How does a binder grip a helical surface where greasy side chains lie among lysines and an arginine? It has to cover the hydrocarbon without stranding a charge, using side chains that fit the space available. The target here is a VHS domain-containing protein from Astyanax mexicanus, and the binder is a 118-residue nanobody, numbered sequentially rather than by an antibody scheme. Every structure and binding effect described is a computer prediction, not a measurement.

Target sequence: MEFLIGNPFSTPVGQRIEYATSSSLPSEDWGLNMEICDIVNETEEGPKDAVRAIKKRIVGNRNFREVMFALTVSSFLYSLHSS

Starting nanobody: QVQLVQSGGGLVQAGGSLRLSCAASVRLSSIAIFGWYRQAPGKQRELVADILGAGLILYADSGKGRFTISRDNAKNTVYLQMNRLKPEDTAVYYCHAYVIEGGFTIAWGQGTQVTVSS

Here is the predicted structure of the unmutated complex.
Amino acid sequence: MEFLIGNPFSTPVGQRIEYATSSSLPSEDWGLNMEICDIVNETEEGPKDAVRAIKKRIVGNRNFREVMFALTVSSFLYSLHSS
Amino acid sequence: QVQLVQSGGGLVQAGGSLRLSCAASVRLSSIAIFGWYRQAPGKQRELVADILGAGLILYADSGKGRFTISRDNAKNTVYLQMNRLKPEDTAVYYCHAYVIEGGFTIAWGQGTQVTVSS
Repeated sequence: MEFLIGNPFSTPVGQRIEYATSSSLPSEDWGLNMEICDIVNETEEGPKDAVRAIKKRIVGNRNFREVMFALTVSSFLYSLHSS
Repeated sequence: QVQLVQSGGGLVQAGGSLRLSCAASVRLSSIAIFGWYRQAPGKQRELVADILGAGLILYADSGKGRFTISRDNAKNTVYLQMNRLKPEDTAVYYCHAYVIEGGFTIAWGQGTQVTVSS
């Protein structure tokens, strides 16, 4: 099911968020987070795609590192966007 | 144990407004996702709106432009303001929270009926 249409990680911004929230990263990466902001601004759907990907990383995920990285991305995007 | 207590809801004429409230037994800083789902008769539960982390908001398309999610940190409460209601909005509305407290817990409110008459 998730490999079909509607997978939040299949969009351009979603792919970058999946990478930036991988538990294999040693720590939060400001460069990746800045890149995510740039990609989010490239399309009208970018902000919605980003929130969907962040939510996918958090909901039902027992990998604490992935969840915490996703929260960091969320905070970074919120502080840089006038929401 | 996280408890979510809902209030609001009821019967309203099409075009009318309702505000739903959901109070959490934990501080909002412990909640990664706080928001609303709904379930109409014979349908699957579907997202209405979420607030994530520091304040990012996601709305489902069905209520976009008519529904507003907000929160009051002092009261540990999330709200759903529903304007220009349609009969298609008739459903049981559930608040939900994904809580972080050294582990991860999902909580659901008890549900509240919203009925929109034509």

Each round mutates the incumbent, the best design so far, and is judged against it.

What does Ala32→Leu do in CDR1? The alanine only grazes the target's Ile58 and Leu71. The mutation is predicted to be neutral, and the starting design stays. Leucine rests against both residues, but the binder's Phe104 loses contact with target Val67, so gain and loss may cancel.

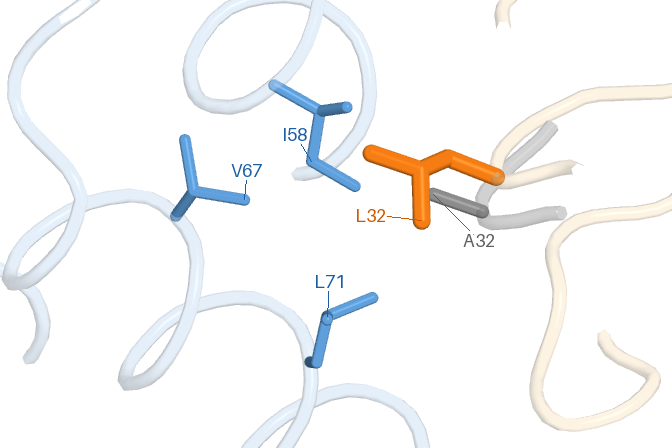
Ala32→Leu near target Ile58, Val67 and Leu71, with the old side chain gray, the new one orange and target residues blue. The close-ups each come from a single predicted structure, whose polar contacts are dashed; the description keeps to bonds found in a majority of the models.

How does Ala54→Tyr fare in CDR2? The alanine lies against the target's Tyr78. The variant scores below the incumbent and is dropped. It has no reliable modelled pose, though a plausible reading is that a spot suited to a methyl group cannot take a ring.

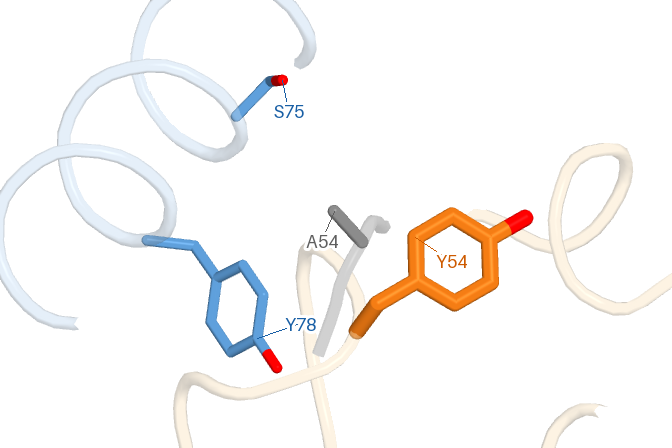
Ala54→Tyr beside target Ser75 and Tyr78.

What follows from Tyr98→Thr in CDR3? The tyrosine packs against target Ile58 and Val59 and hydrogen-bonds to the Ile58 backbone. Predicted affinity increases, making this the new incumbent. Threonine hardly reaches either residue, but the binder's Phe104 gains a backbone-to-backbone hydrogen bond with target Gly60. Removing the ring may let CDR3 settle more comfortably.

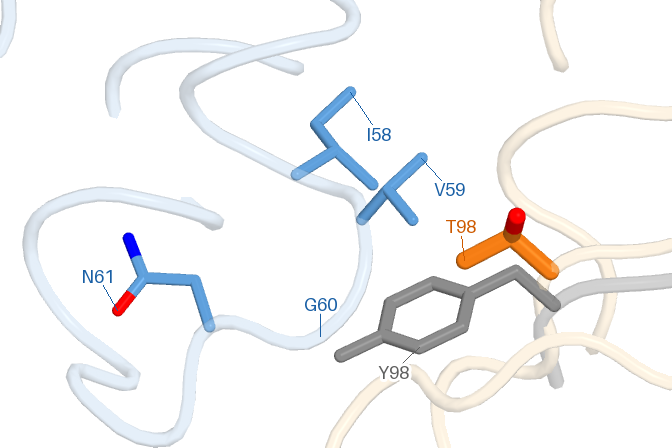
Tyr98→Thr with target Ile58, Val59, Gly60 and Asn61.

What about Ile33→Val + Leu52→Val? In CDR1, Ile33 touches target Lys55 and Ile58; in CDR2, Leu52 touches target Val51 and Ile54. Predicted affinity is much higher, and both mutations are carried forward. Val33 now meets Ile58 and Val59, while Val52 adds Lys55 to the leucine's partners. The backbone of binder Ala54 gains a hydrogen bond to target Ser74, although the Gly60 bond and the packing of binder Ile106 on Val59 disappear. Shorter side chains perhaps let the helices sit closer, but the credit belongs to the pair.

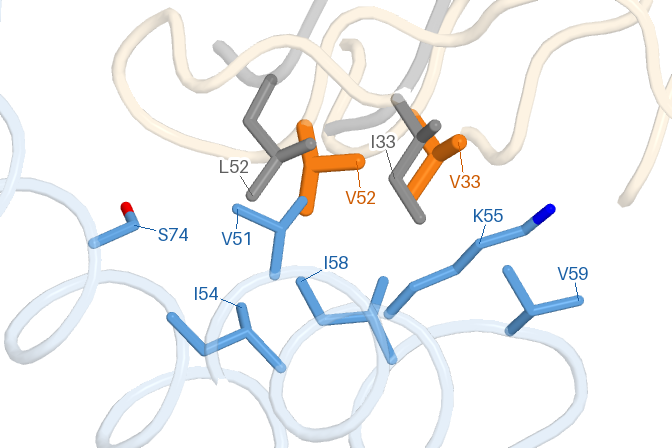
Ile33→Val + Leu52→Val among target Val51, Ile54, Lys55, Ile58, Val59 and Ser74.

How does Val33→Phe + Gly55→Phe + Phe104→Thr compare? Val33 contacts target Ile58 and Val59, Gly55 brushes Tyr78, and Phe104 covers Phe64 and Val67. The variant scores far below the incumbent. No dependable pose emerges; crowding by the new rings and lost hydrophobic cover at 104 are both possible causes.

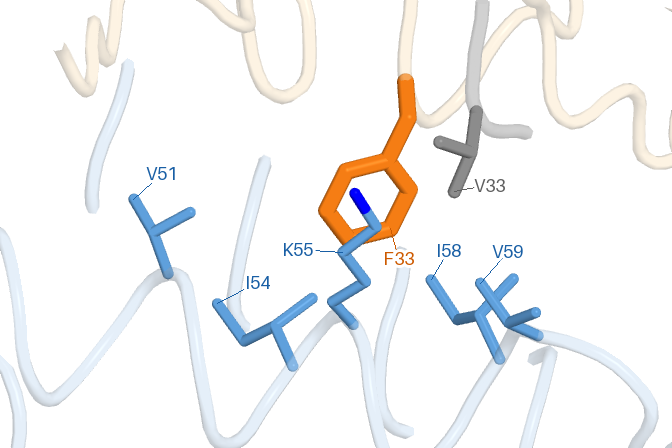
Val33→Phe near target Val51, Ile54, Lys55, Ile58 and Val59.

What happens with Val33→Leu + Asp50→Asn + Leu58→Ile? Val33 sits on target Ile58 and Val59, Asp50 forms a salt bridge with Lys55, and the binder's Leu58 leans on Lys48 and Arg52. Predicted affinity decreases sharply. The nanobody docks differently, with Leu33 on target Tyr78, Asn50 hydrogen-bonded to Ser75, and its own Ile58 against Trp30 and Thr72. Losing the charge that pairs with Lys55 may help dislodge it, though that mutation is not tested alone.

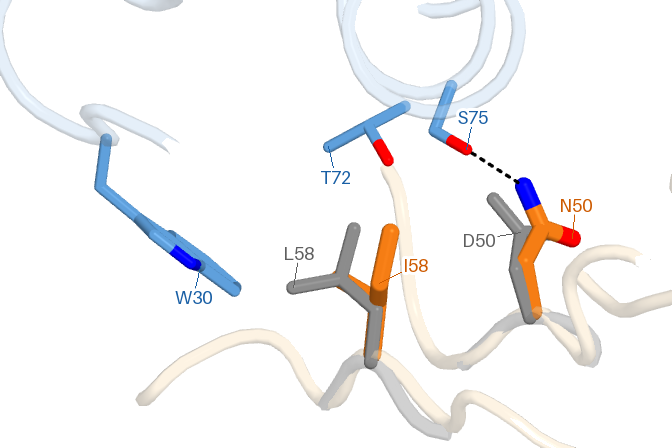
Asp50→Asn and Leu58→Ile in superimposed designs, with target Trp30, Thr72 and Ser75.

Where does Ala54→Val + Tyr59→Glu + Thr98→Leu lead? Ala54 bonds through its backbone to target Ser74 and nestles against Ser75 and Tyr78. Tyr59 has only slight contact with target Lys48, as does Thr98 with Ile58 and Val59. The combination is predicted to be strongly deleterious. No pose is trustworthy, but the result fits tight space at 54, as with tyrosine, without proving it.

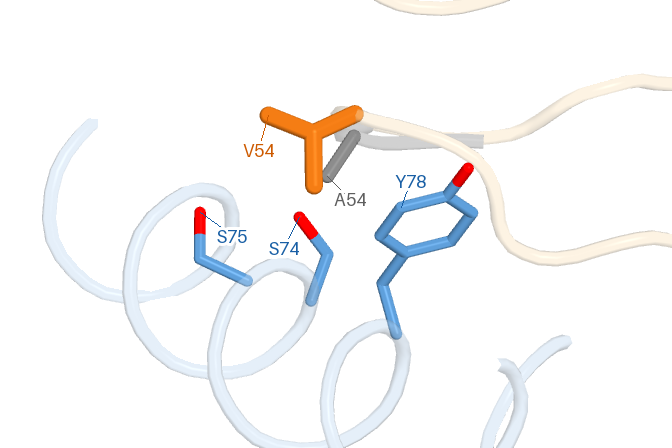
Ala54→Val beside target Ser74, Ser75 and Tyr78.

And Leu56→Thr + Leu58→Arg + Phe104→Leu? Leu56 spans target Val51, Ser74, Leu77 and Tyr78; Leu58 lies along Lys48 and Arg52; Phe104 rests on Phe64 and Val67. Predicted affinity is far lower, and the placement is uncertain. Threonine would probably underfill a hydrophobic patch, and arginine would bring positive charge to an already positive surface.

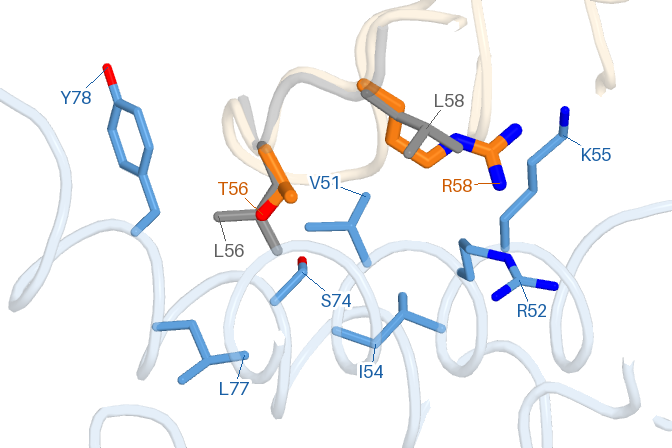
Leu56→Thr and Leu58→Arg overlaid on the incumbent's pose, with target Val51, Arg52, Lys55, Leu77 and Tyr78.

What is the effect of Ala32→Asn + Leu56→Ile + Ile106→Thr? Ala32 skims target Ile58 and Leu71, Leu56 fills the patch from Val51 to Tyr78, and Ile106 just reaches Val59 and Gly60. This design scores far below the incumbent and lacks a convincing pose. Leucine's particular shape may matter at 56, or the two polar newcomers may be at fault.

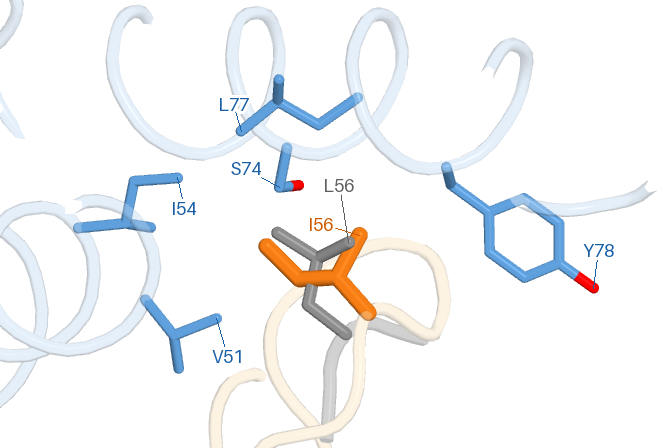
Leu56→Ile among target Val51, Ile54, Ser74, Leu77 and Tyr78.

How does Gly55→Thr + Tyr59→Trp turn out? These CDR2 residues make only glancing contact with target Tyr78 and Lys48, respectively. Predicted affinity decreases steeply. Thr55 packs on Tyr78 and the Trp59 backbone bonds to Lys48, but binder Ala54 loses its hydrogen bond to Ser74 and its packing on Ser75 and Tyr78. The new contacts seem to come at the cost of displacing the loop's tip.

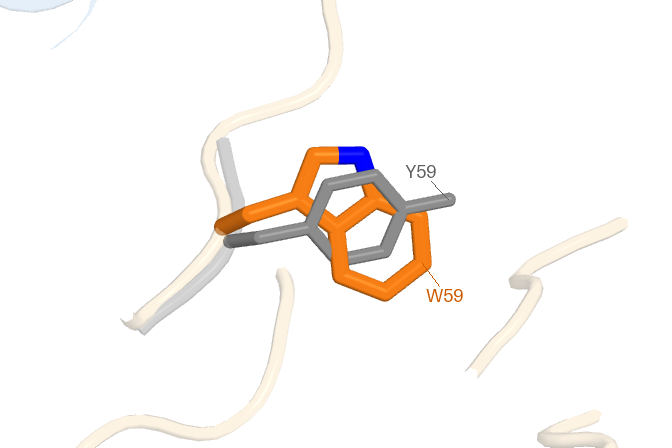
Close-up of Tyr59→Trp on the binder.

What comes of Leu28→Phe + Ile57→Phe + Phe104→Leu? Leu28 in CDR1 has no lasting target contact, Ile57 grazes target Val51, and Phe104 lies on Phe64 and Val67. The set is predicted to be beneficial, and all three join the incumbent. Each new residue has the same partners as the old, or the same lack of them, so these contacts do not explain the gain. Leucine at 104 is evidently acceptable here, which points suspicion in the earlier Leu56→Thr + Leu58→Arg + Phe104→Leu round toward CDR2.

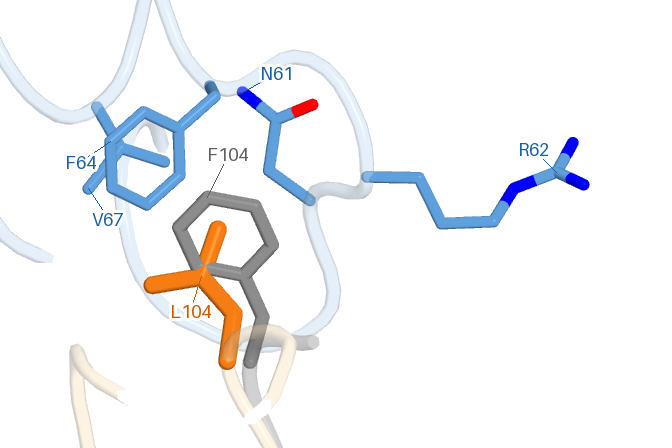
Phe104→Leu near target Asn61, Arg62, Phe64 and Val67.

What does Phe57→Leu + Leu58→Ile change? Phe57 is at the edge of target Val51, while Leu58 packs against Lys48, Val51 and Arg52. Predicted affinity is much lower. Leu57 remains peripheral, but the new isoleucine trades Lys48 for Lys55. Target Lys48 also loses its salt bridge with binder Asp61 and a hydrogen bond that the Tyr59 backbone makes in the incumbent. Branching nearer the backbone at 58 may shift this strand away, although the mutation at 57 could contribute.

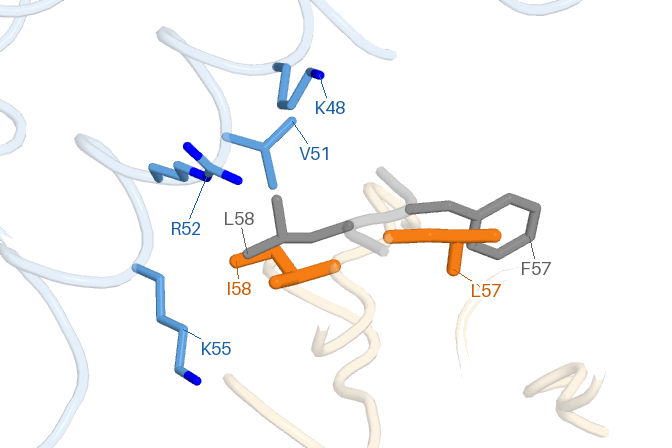
Phe57→Leu + Leu58→Ile with target Lys48, Val51, Arg52 and Lys55.

What does Val33→Phe do by itself? The valine sits against target Ile58 and Val59. The mutation is predicted to be severely deleterious, leaving no credible pose. A ring is probably too large here, which could suffice to explain the earlier triple containing it.

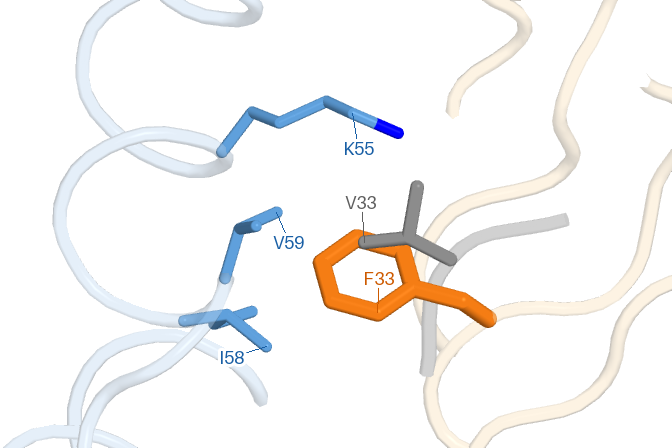
Val33→Phe beside target Lys55, Ile58 and Val59.

How does the interface respond to Leu104→Asn? The leucine covers target Phe64 and Val67. The mutation is predicted to be neutral, so the incumbent keeps leucine. Asparagine instead hydrogen-bonds to the backbone of target Ile58 and Asn61 and packs against Asn61. Binder Ala54 gains packing on Ser74 and Ile106 on Val59, while Asp50 loses packing on Lys55. Polar bonds apparently can replace hydrophobic contact at this position.

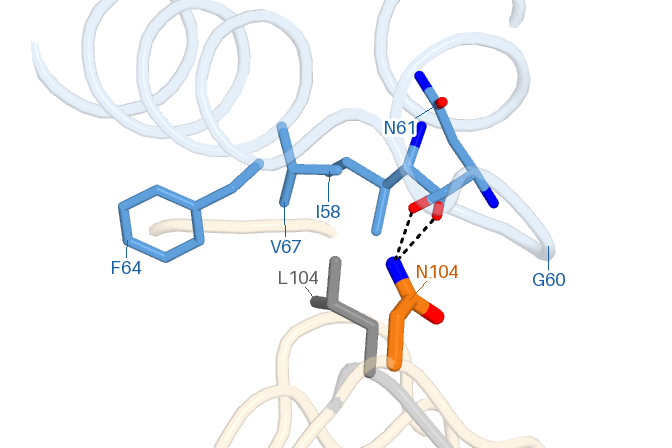
Leu104→Asn among target Ile58, Gly60, Asn61, Phe64 and Val67.

What about Leu58→Gln + Ile100→Val? Leu58 contacts target Lys48, Val51 and Arg52, and Ile100 in CDR3 contacts Phe64 and Leu71. The pair scores far below the incumbent, with no well-defined pose. Both mutations would reduce hydrophobic contact, one through polarity and one through size, and their shares cannot be separated.

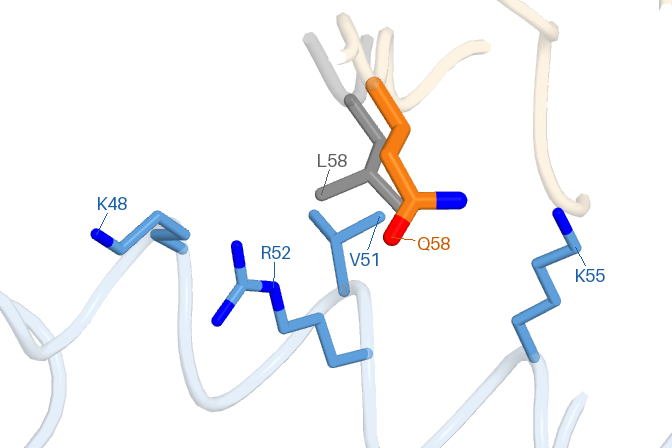
Leu58→Gln near target Lys48, Val51, Arg52 and Lys55.

How does Gly53→Glu + Tyr59→Leu + Thr98→Leu fare? Gly53 lightly touches target Leu71 and Ser74, the Tyr59 backbone bonds to Lys48, and Thr98 grazes Ile58 and Val59. Predicted affinity decreases greatly, and the model cannot place the binder with confidence. Glutamate may force bulk and charge into a narrow gap, but either leucine could also be responsible.

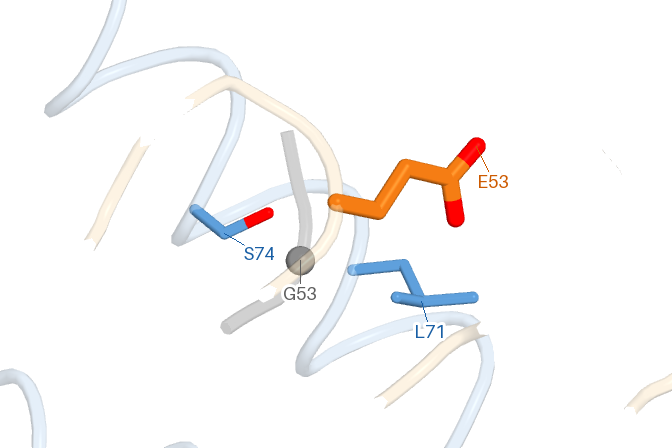
Gly53→Glu overlaid on the incumbent's pose, with target Leu71 and Ser74.

Which design is best overall? It carries Leu28→Phe + Ile33→Val + Leu52→Val + Ile57→Phe + Tyr98→Thr + Phe104→Leu. Its predicted affinity is far higher than the starting design's, and its interface is modelled with confidence.

Final nanobody: QVQLVQSGGGLVQAGGSLRLSCAASVRFSSIAVFGWYRQAPGKQRELVADIVGAGLFLYADSGKGRFTISRDNAKNTVYLQMNRLKPEDTAVYYCHATVIEGGLTIAWGQGTQVTVSS

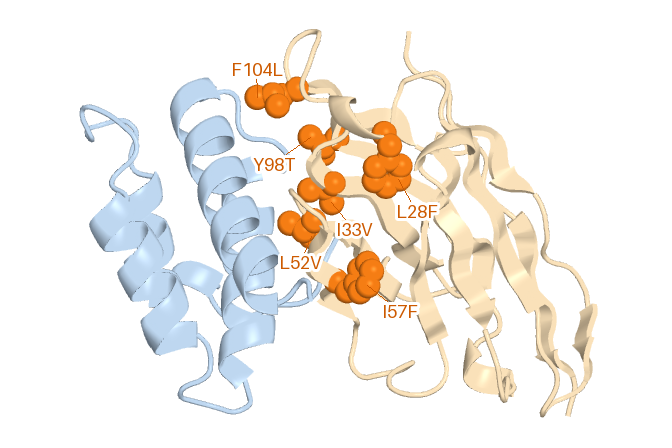
The whole final complex, with the target pale blue, the binder pale orange and side chains that differ from the start as orange spheres.

What, then, does this target want from a binder? The predictions favor compact hydrophobic side chains at the centre: Val33 against target Ile58 and Val59, and Val52 against Val51, Ile54 and Lys55. They favor a small Ala54 beside Ser74, Ser75 and Tyr78, with Leu56 spanning Val51 to Tyr78 and Leu58 along Lys48, Val51 and Arg52. The target's lysines keep polar partners: binder Asp50 and Tyr37 for Lys55, and Asp61 and the Tyr59 backbone for Lys48.

In CDR3, threonine is preferred to tyrosine at 98, and Ile100 covers target Phe64 and Leu71. Position 104 is more forgiving, accepting a hydrophobe on Phe64 and Val67 or an asparagine bonded to the nearby backbone.

The clearest things to avoid are phenylalanine at binder position 33 and tyrosine at 54, each predicted to be deleterious alone. Replacing Asp50, Gly53, Gly55, Leu56, Leu58, Tyr59 or Ile100 also looks risky, though that evidence comes only from combined mutations. Throughout, the predictions favor a close fit that preserves neighbouring contacts over simply adding bulk.